Side-chain changes in a minibinder against a TlpA family disulfide reductase

The target was a TlpA family protein disulfide reductase from Gammaproteobacteria.

Target sequence: MKLLYSFLFLFCFSTIASETAPTPAQALNLAQYQGKVVLLDFWASWCGPCRQSFPWLNQMQQKYRDQGLVIIAINEDEERADAMQFLQKYPAQFSLVFDPQGELASHYQLQGMPTSIFLDRTGQIRFSHAGFFTAKTQDYEHEIQQLLQEDTK

Starting binder sequence: EDEHPFEPEDLERLKARIRAGPDSPEGREALEELRRIVRARIPEVDLVEFEVFTDDRGDLYLEMSLYRRRRGARSSRDRRNYEAIFAMAIPLQ

All structures and outcomes were computed rather than measured, with each effect judged by comparing predicted interfaces.

The first mutant of the binder, E3Y+D59R, ranked far better than the start and became the running best. In the binder's N-terminal loop, E3 had hydrogen-bonded to target H129 and formed a salt bridge with K136. Y3 still lay against H129 but made backbone hydrogen bonds with target S128 and A130. On the second strand, D59 had lacked a steady partner, whereas R59 paired with the oppositely charged target E78. Either change could have supplied the gain.

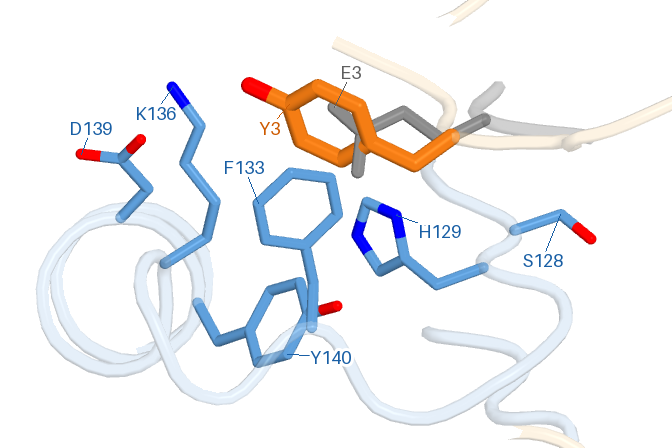
E3Y beside target S128, H129, F133 and K136, with the old side chain gray, the new one orange and target residues blue. In every panel, a dashed line is a polar contact in that particular model; the text counts only contacts that most of the models share.

E44D+R59D was predicted to weaken binding and was dropped. The binder's loop residue E44 had rested against target F133, a contact the shorter aspartate did not keep. Restoring D59 removed its position's salt bridge to target E78, although binder R57 took up that partner. Both losses may have mattered.

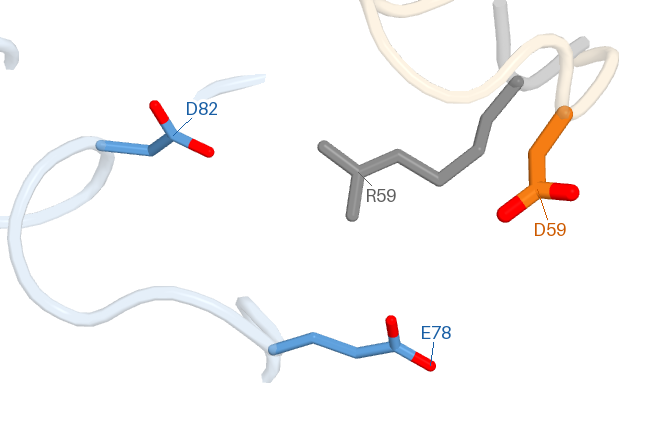
R59D with target E78 and D82.

I90M, on the third strand, ranked better and was kept. Both side chains only grazed target W46, Q111 and G112, so local contacts did not explain the gain. Farther away, the binder's N-terminal contacts shifted and Y3 gained packing against target Y108 and L110, suggesting an indirect effect.

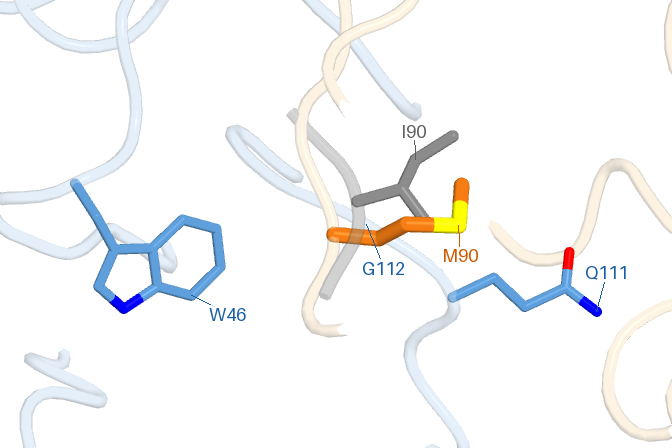
I90M with target W46, Q111 and G112.

Predicted affinity increased with F86G, also on the third strand, and the change was carried forward. The phenylalanine had lain against target A130, G131 and F133, while glycine scarcely reached the target. Binder L66, however, now met F133. Removing the ring may have let the second strand approach this aromatic side chain.

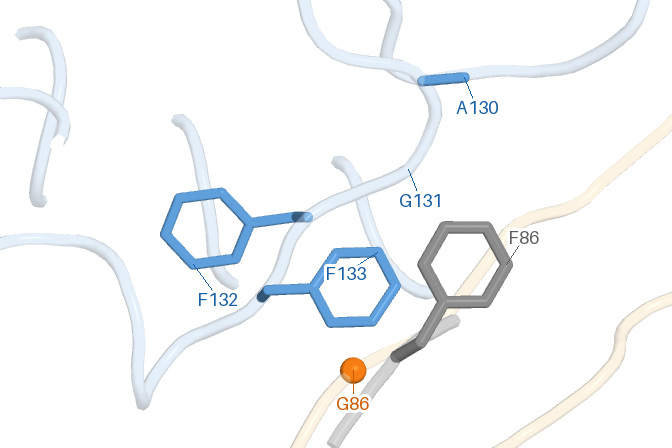
F86G with target A130, G131, F132 and F133.

P5H+P91I ranked worse than the running best. In the N-terminal loop, histidine gave up proline's contact with target A130, binder Y3 lost target Y108 and I117, and binder H4 lost its hydrogen bond to the Y108 backbone. On the third strand, I91 touched target W46 as proline had. The losses pointed to the loop, although neither change was tested alone.

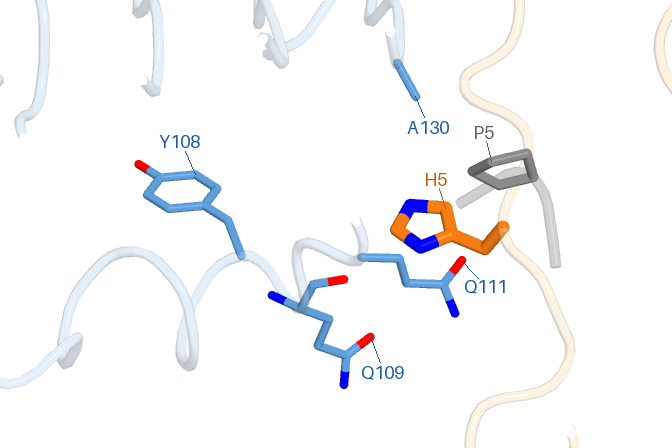
P5H with target Y108, Q109, Q111 and A130.

L66V was predicted to be neutral, and leucine stayed. Valine on the second strand still reached target F133, so a smaller hydrophobic side chain appeared sufficient for this contact.

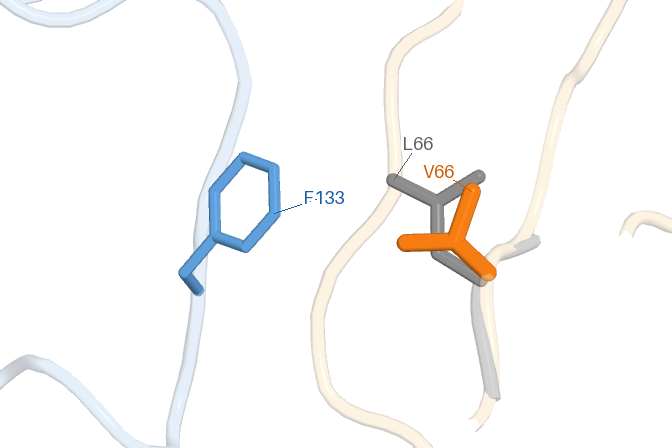
L66V with target F133.

With E63A, predicted affinity decreased. The second-strand glutamate had leaned on target P49, whereas alanine made no lasting contact. A glutamate's methylene groups can pack against a proline ring, and alanine was probably too short to do so here.

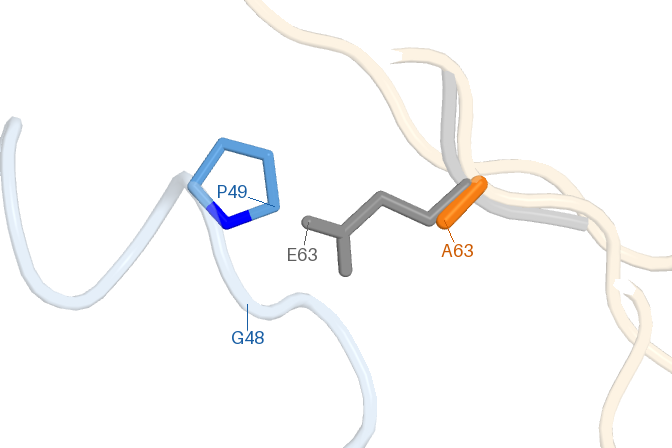
E63A with target G48 and P49.

G86M was predicted to be deleterious. Methionine contacted target G131 and F133, much as the original phenylalanine had, and binder L66 again lacked its contact with F133. Both large residues thus ranked below glycine, suggesting that free space at this position was worth more than direct packing.

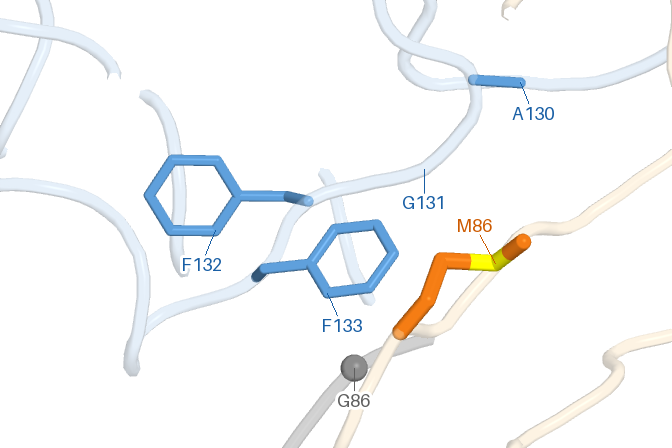
G86M with target A130, G131, F132 and F133.

P5Y ranked about level with the running best and was not adopted. Tyrosine kept the packing on target A130 and added hydrogen bonds to the A130 backbone and, through its own backbone, to target Q111. Binder Y3 and H4 both lost contacts with target Y108, which may have cancelled those gains.

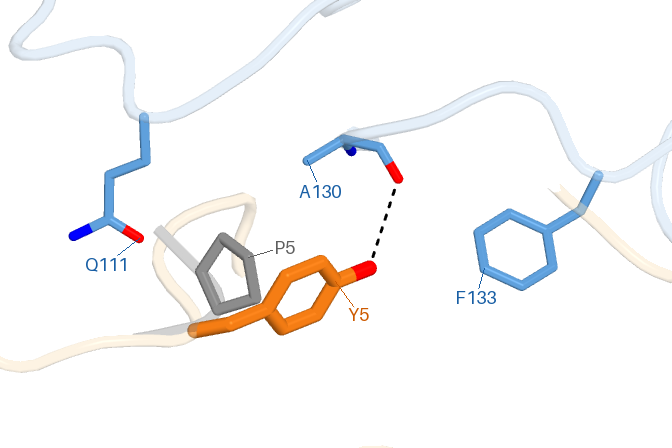
P5Y with target Q111, A130 and F133.

E1H+F6S was predicted to weaken binding greatly. Binder E1 had only brushed target S128, but F6 had held target Q111 through packing and a backbone hydrogen bond. Neither replacement kept a steady contact, and binder Y3 came away from target Y108, T115 and I117. Loss of the ring seemed the likelier cause of this loosening, though the pair could not establish it.

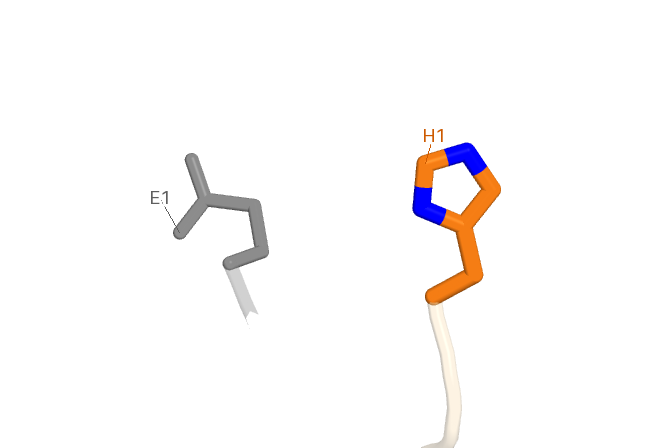
E1H, with the earlier binder superimposed on the mutant's pose.

Y61L+A89G ranked worse. Leucine on the second strand preserved tyrosine's contact with target W46. Glycine on the third kept the backbone hydrogen bond to target M113 but lost alanine's packing on W46, and the salt bridge from binder R59 to target E78 also disappeared. Both changes reduced the surface available to the tryptophan, so either may have contributed.

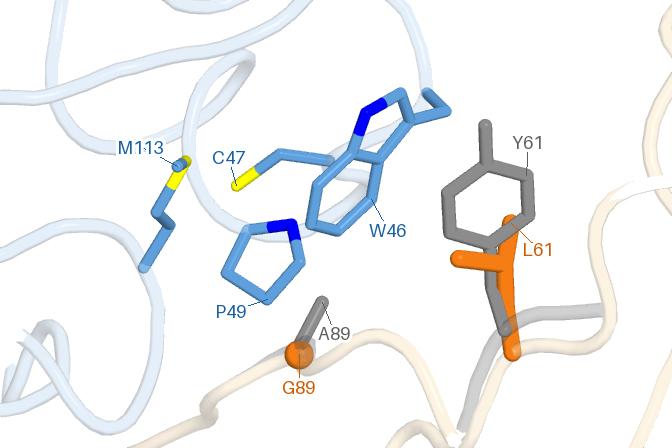
Y61L+A89G with target W46, C47, P49 and M113.

Predicted affinity decreased sharply with Y3Q+F6H. Binder Y3 had nestled among target Y108, L110, T115, I117, S128 and A130, while F6 had covered target Q111. Neither new residue engaged the target steadily, and binder H4 lost its hydrogen bonds to the target backbone. The smaller, more polar pair apparently could not anchor the loop.

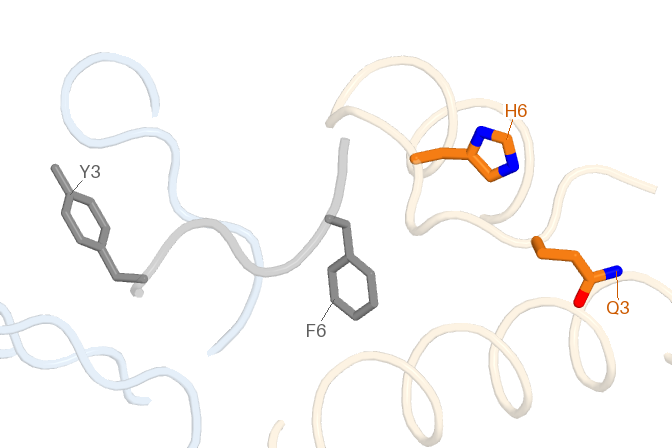
Y3Q+F6H, with the earlier binder overlaid on the mutant's pose.

L11M+R59V ranked far worse. On the first helix, methionine lost leucine's contact with target Q111, and binder H4 also stopped packing there. Uncharged V59 could not replace the salt bridge to target E78. Two separate patches were disturbed at once, leaving their shares of the cost unresolved.

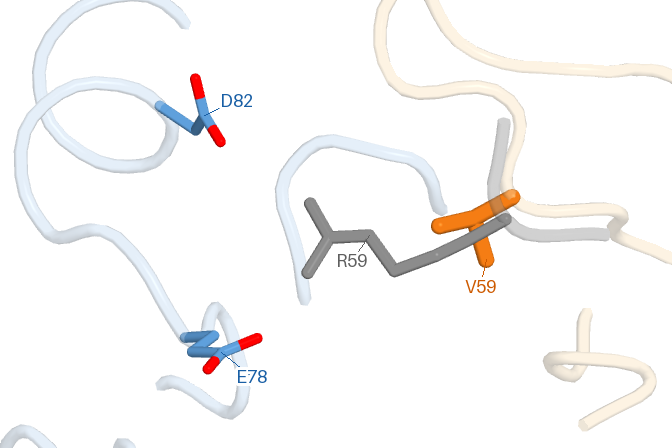
R59V with target E78 and D82.

A89H was predicted to be strongly deleterious. Alanine had fitted against target W46 while its backbone bonded to target M113. The mutant could not be placed reliably on the target, so its contacts were unknown. An imidazole ring was plausibly too large for a site where the two backbones came so close.

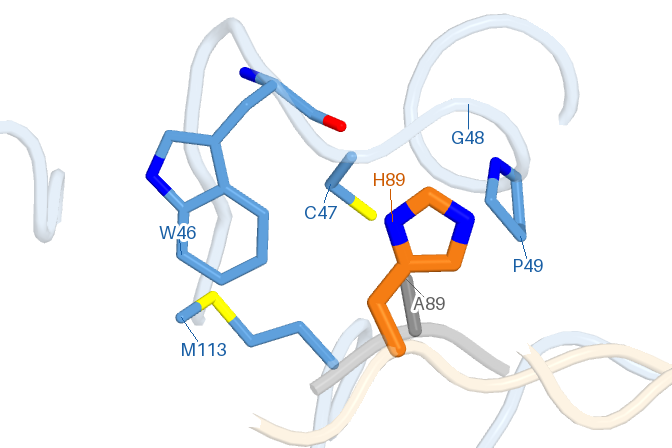
A89H with target W46, C47, G48, P49 and M113.

P5L+L66F was predicted to strengthen binding and became the running best. L5 kept the contact with target A130 and added a backbone hydrogen bond to target Q111. F66, like leucine, lay against target F133, now joined by binder V45 and I85. A better-seated loop, a fuller hydrophobic cluster around F133, or both could account for the gain.

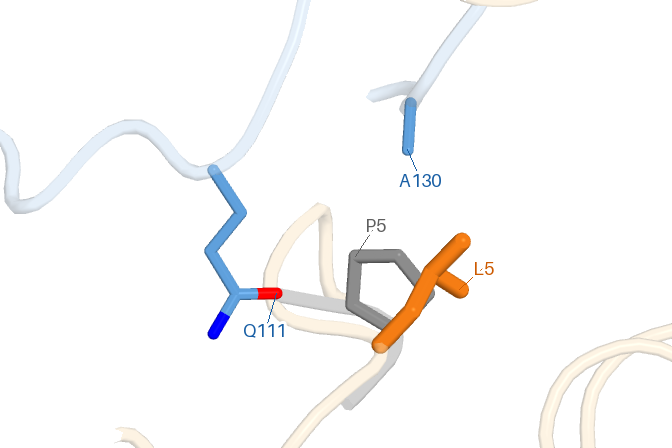
P5L with target Q111 and A130.

F6W left predicted affinity essentially unchanged, and phenylalanine was retained. Tryptophan preserved both the packing and the backbone hydrogen bond with target Q111, suggesting that either large aromatic ring could serve.

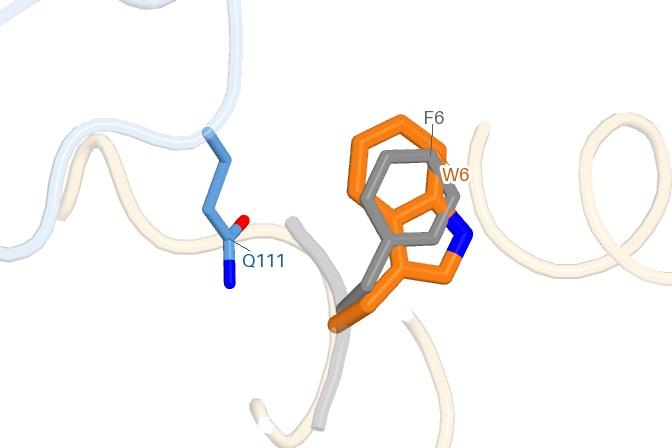
F6W with target Q111.

M88E, on the third strand, ranked worse. Glutamate kept methionine's contacts with target G112, A130 and G131 but lost Q111. Placing a carboxylate against this uncharged surface probably also carried a cost in shedding water.

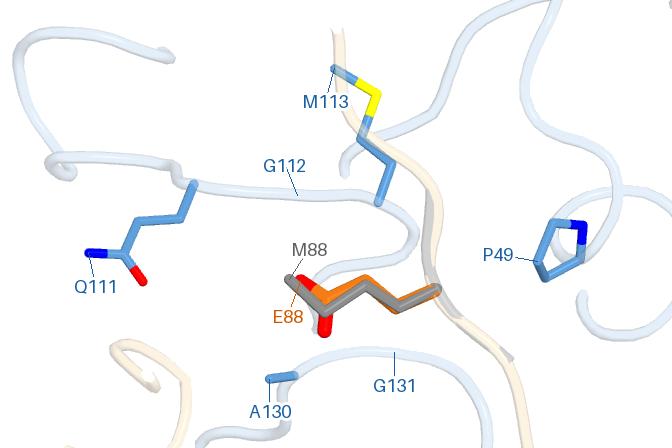
M88E with target Q111, G112, A130 and G131.

F6K was predicted to weaken binding. Lysine lost both interactions with target Q111, binder E1 lost a hydrogen bond to target S128, and binder Y3 lost its bond to target Y108 and its packing on T115. Together with the serine, histidine and tryptophan mutants, this single change suggested that a large hydrophobic ring at position 6 steadied the whole loop.

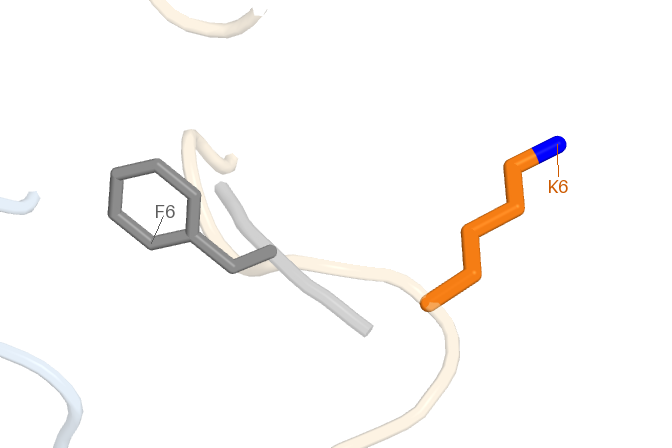
F6K, with the earlier binder superimposed on the mutant's pose.

The best design overall carried E3Y+P5L+D59R+L66F+F86G+I90M. It ranked far better than the start, and its interface was predicted with confidence.

Final binder sequence: EDYHLFEPEDLERLKARIRAGPDSPEGREALEELRRIVRARIPEVDLVEFEVFTDDRGRLYLEMSFYRRRRGARSSRDRRNYEAIGAMAMPLQ

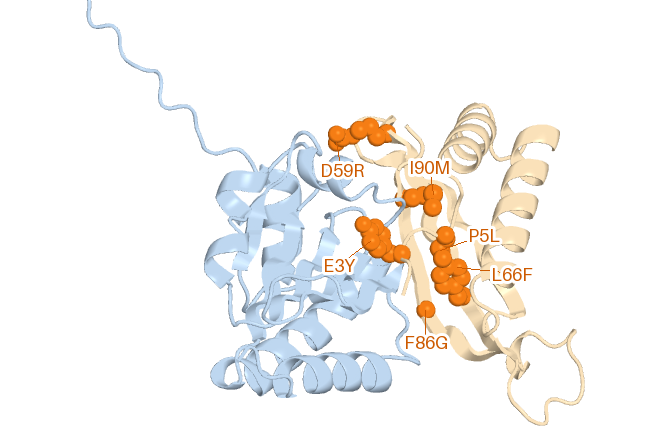
The final complex, with the target pale blue, the binder pale orange and side chains that differ from the start as orange spheres.

The predictions favored a binder whose third strand paired with the target backbone, I85 with target T134 and A135, A87 with target F132, and A89 with target M113. Along that strand they preferred glycine at 86 to bulky residues, methionine at 88 to glutamate, and compact alanine at 89 to histidine. Methionine at 90 also helped, for no clear local reason. In the N-terminal loop, they favored tyrosine at 3 against the target patch around Y108 and I117, and phenylalanine or tryptophan at 6 over target Q111. Leucine at 5 was favored in combination with phenylalanine at 66.

On the second strand, the better-ranked designs placed a hydrophobic residue at 66 against target F133, glutamate at 63 against target P49, tyrosine at 61 against target W46, and arginine at 59 opposite target E78, although the last two positions were never changed alone. The predictions argued against crowding the paired strand, putting a negative charge at 88, exchanging the loop's aromatic anchors for more polar residues, and giving up the positive charge at 59.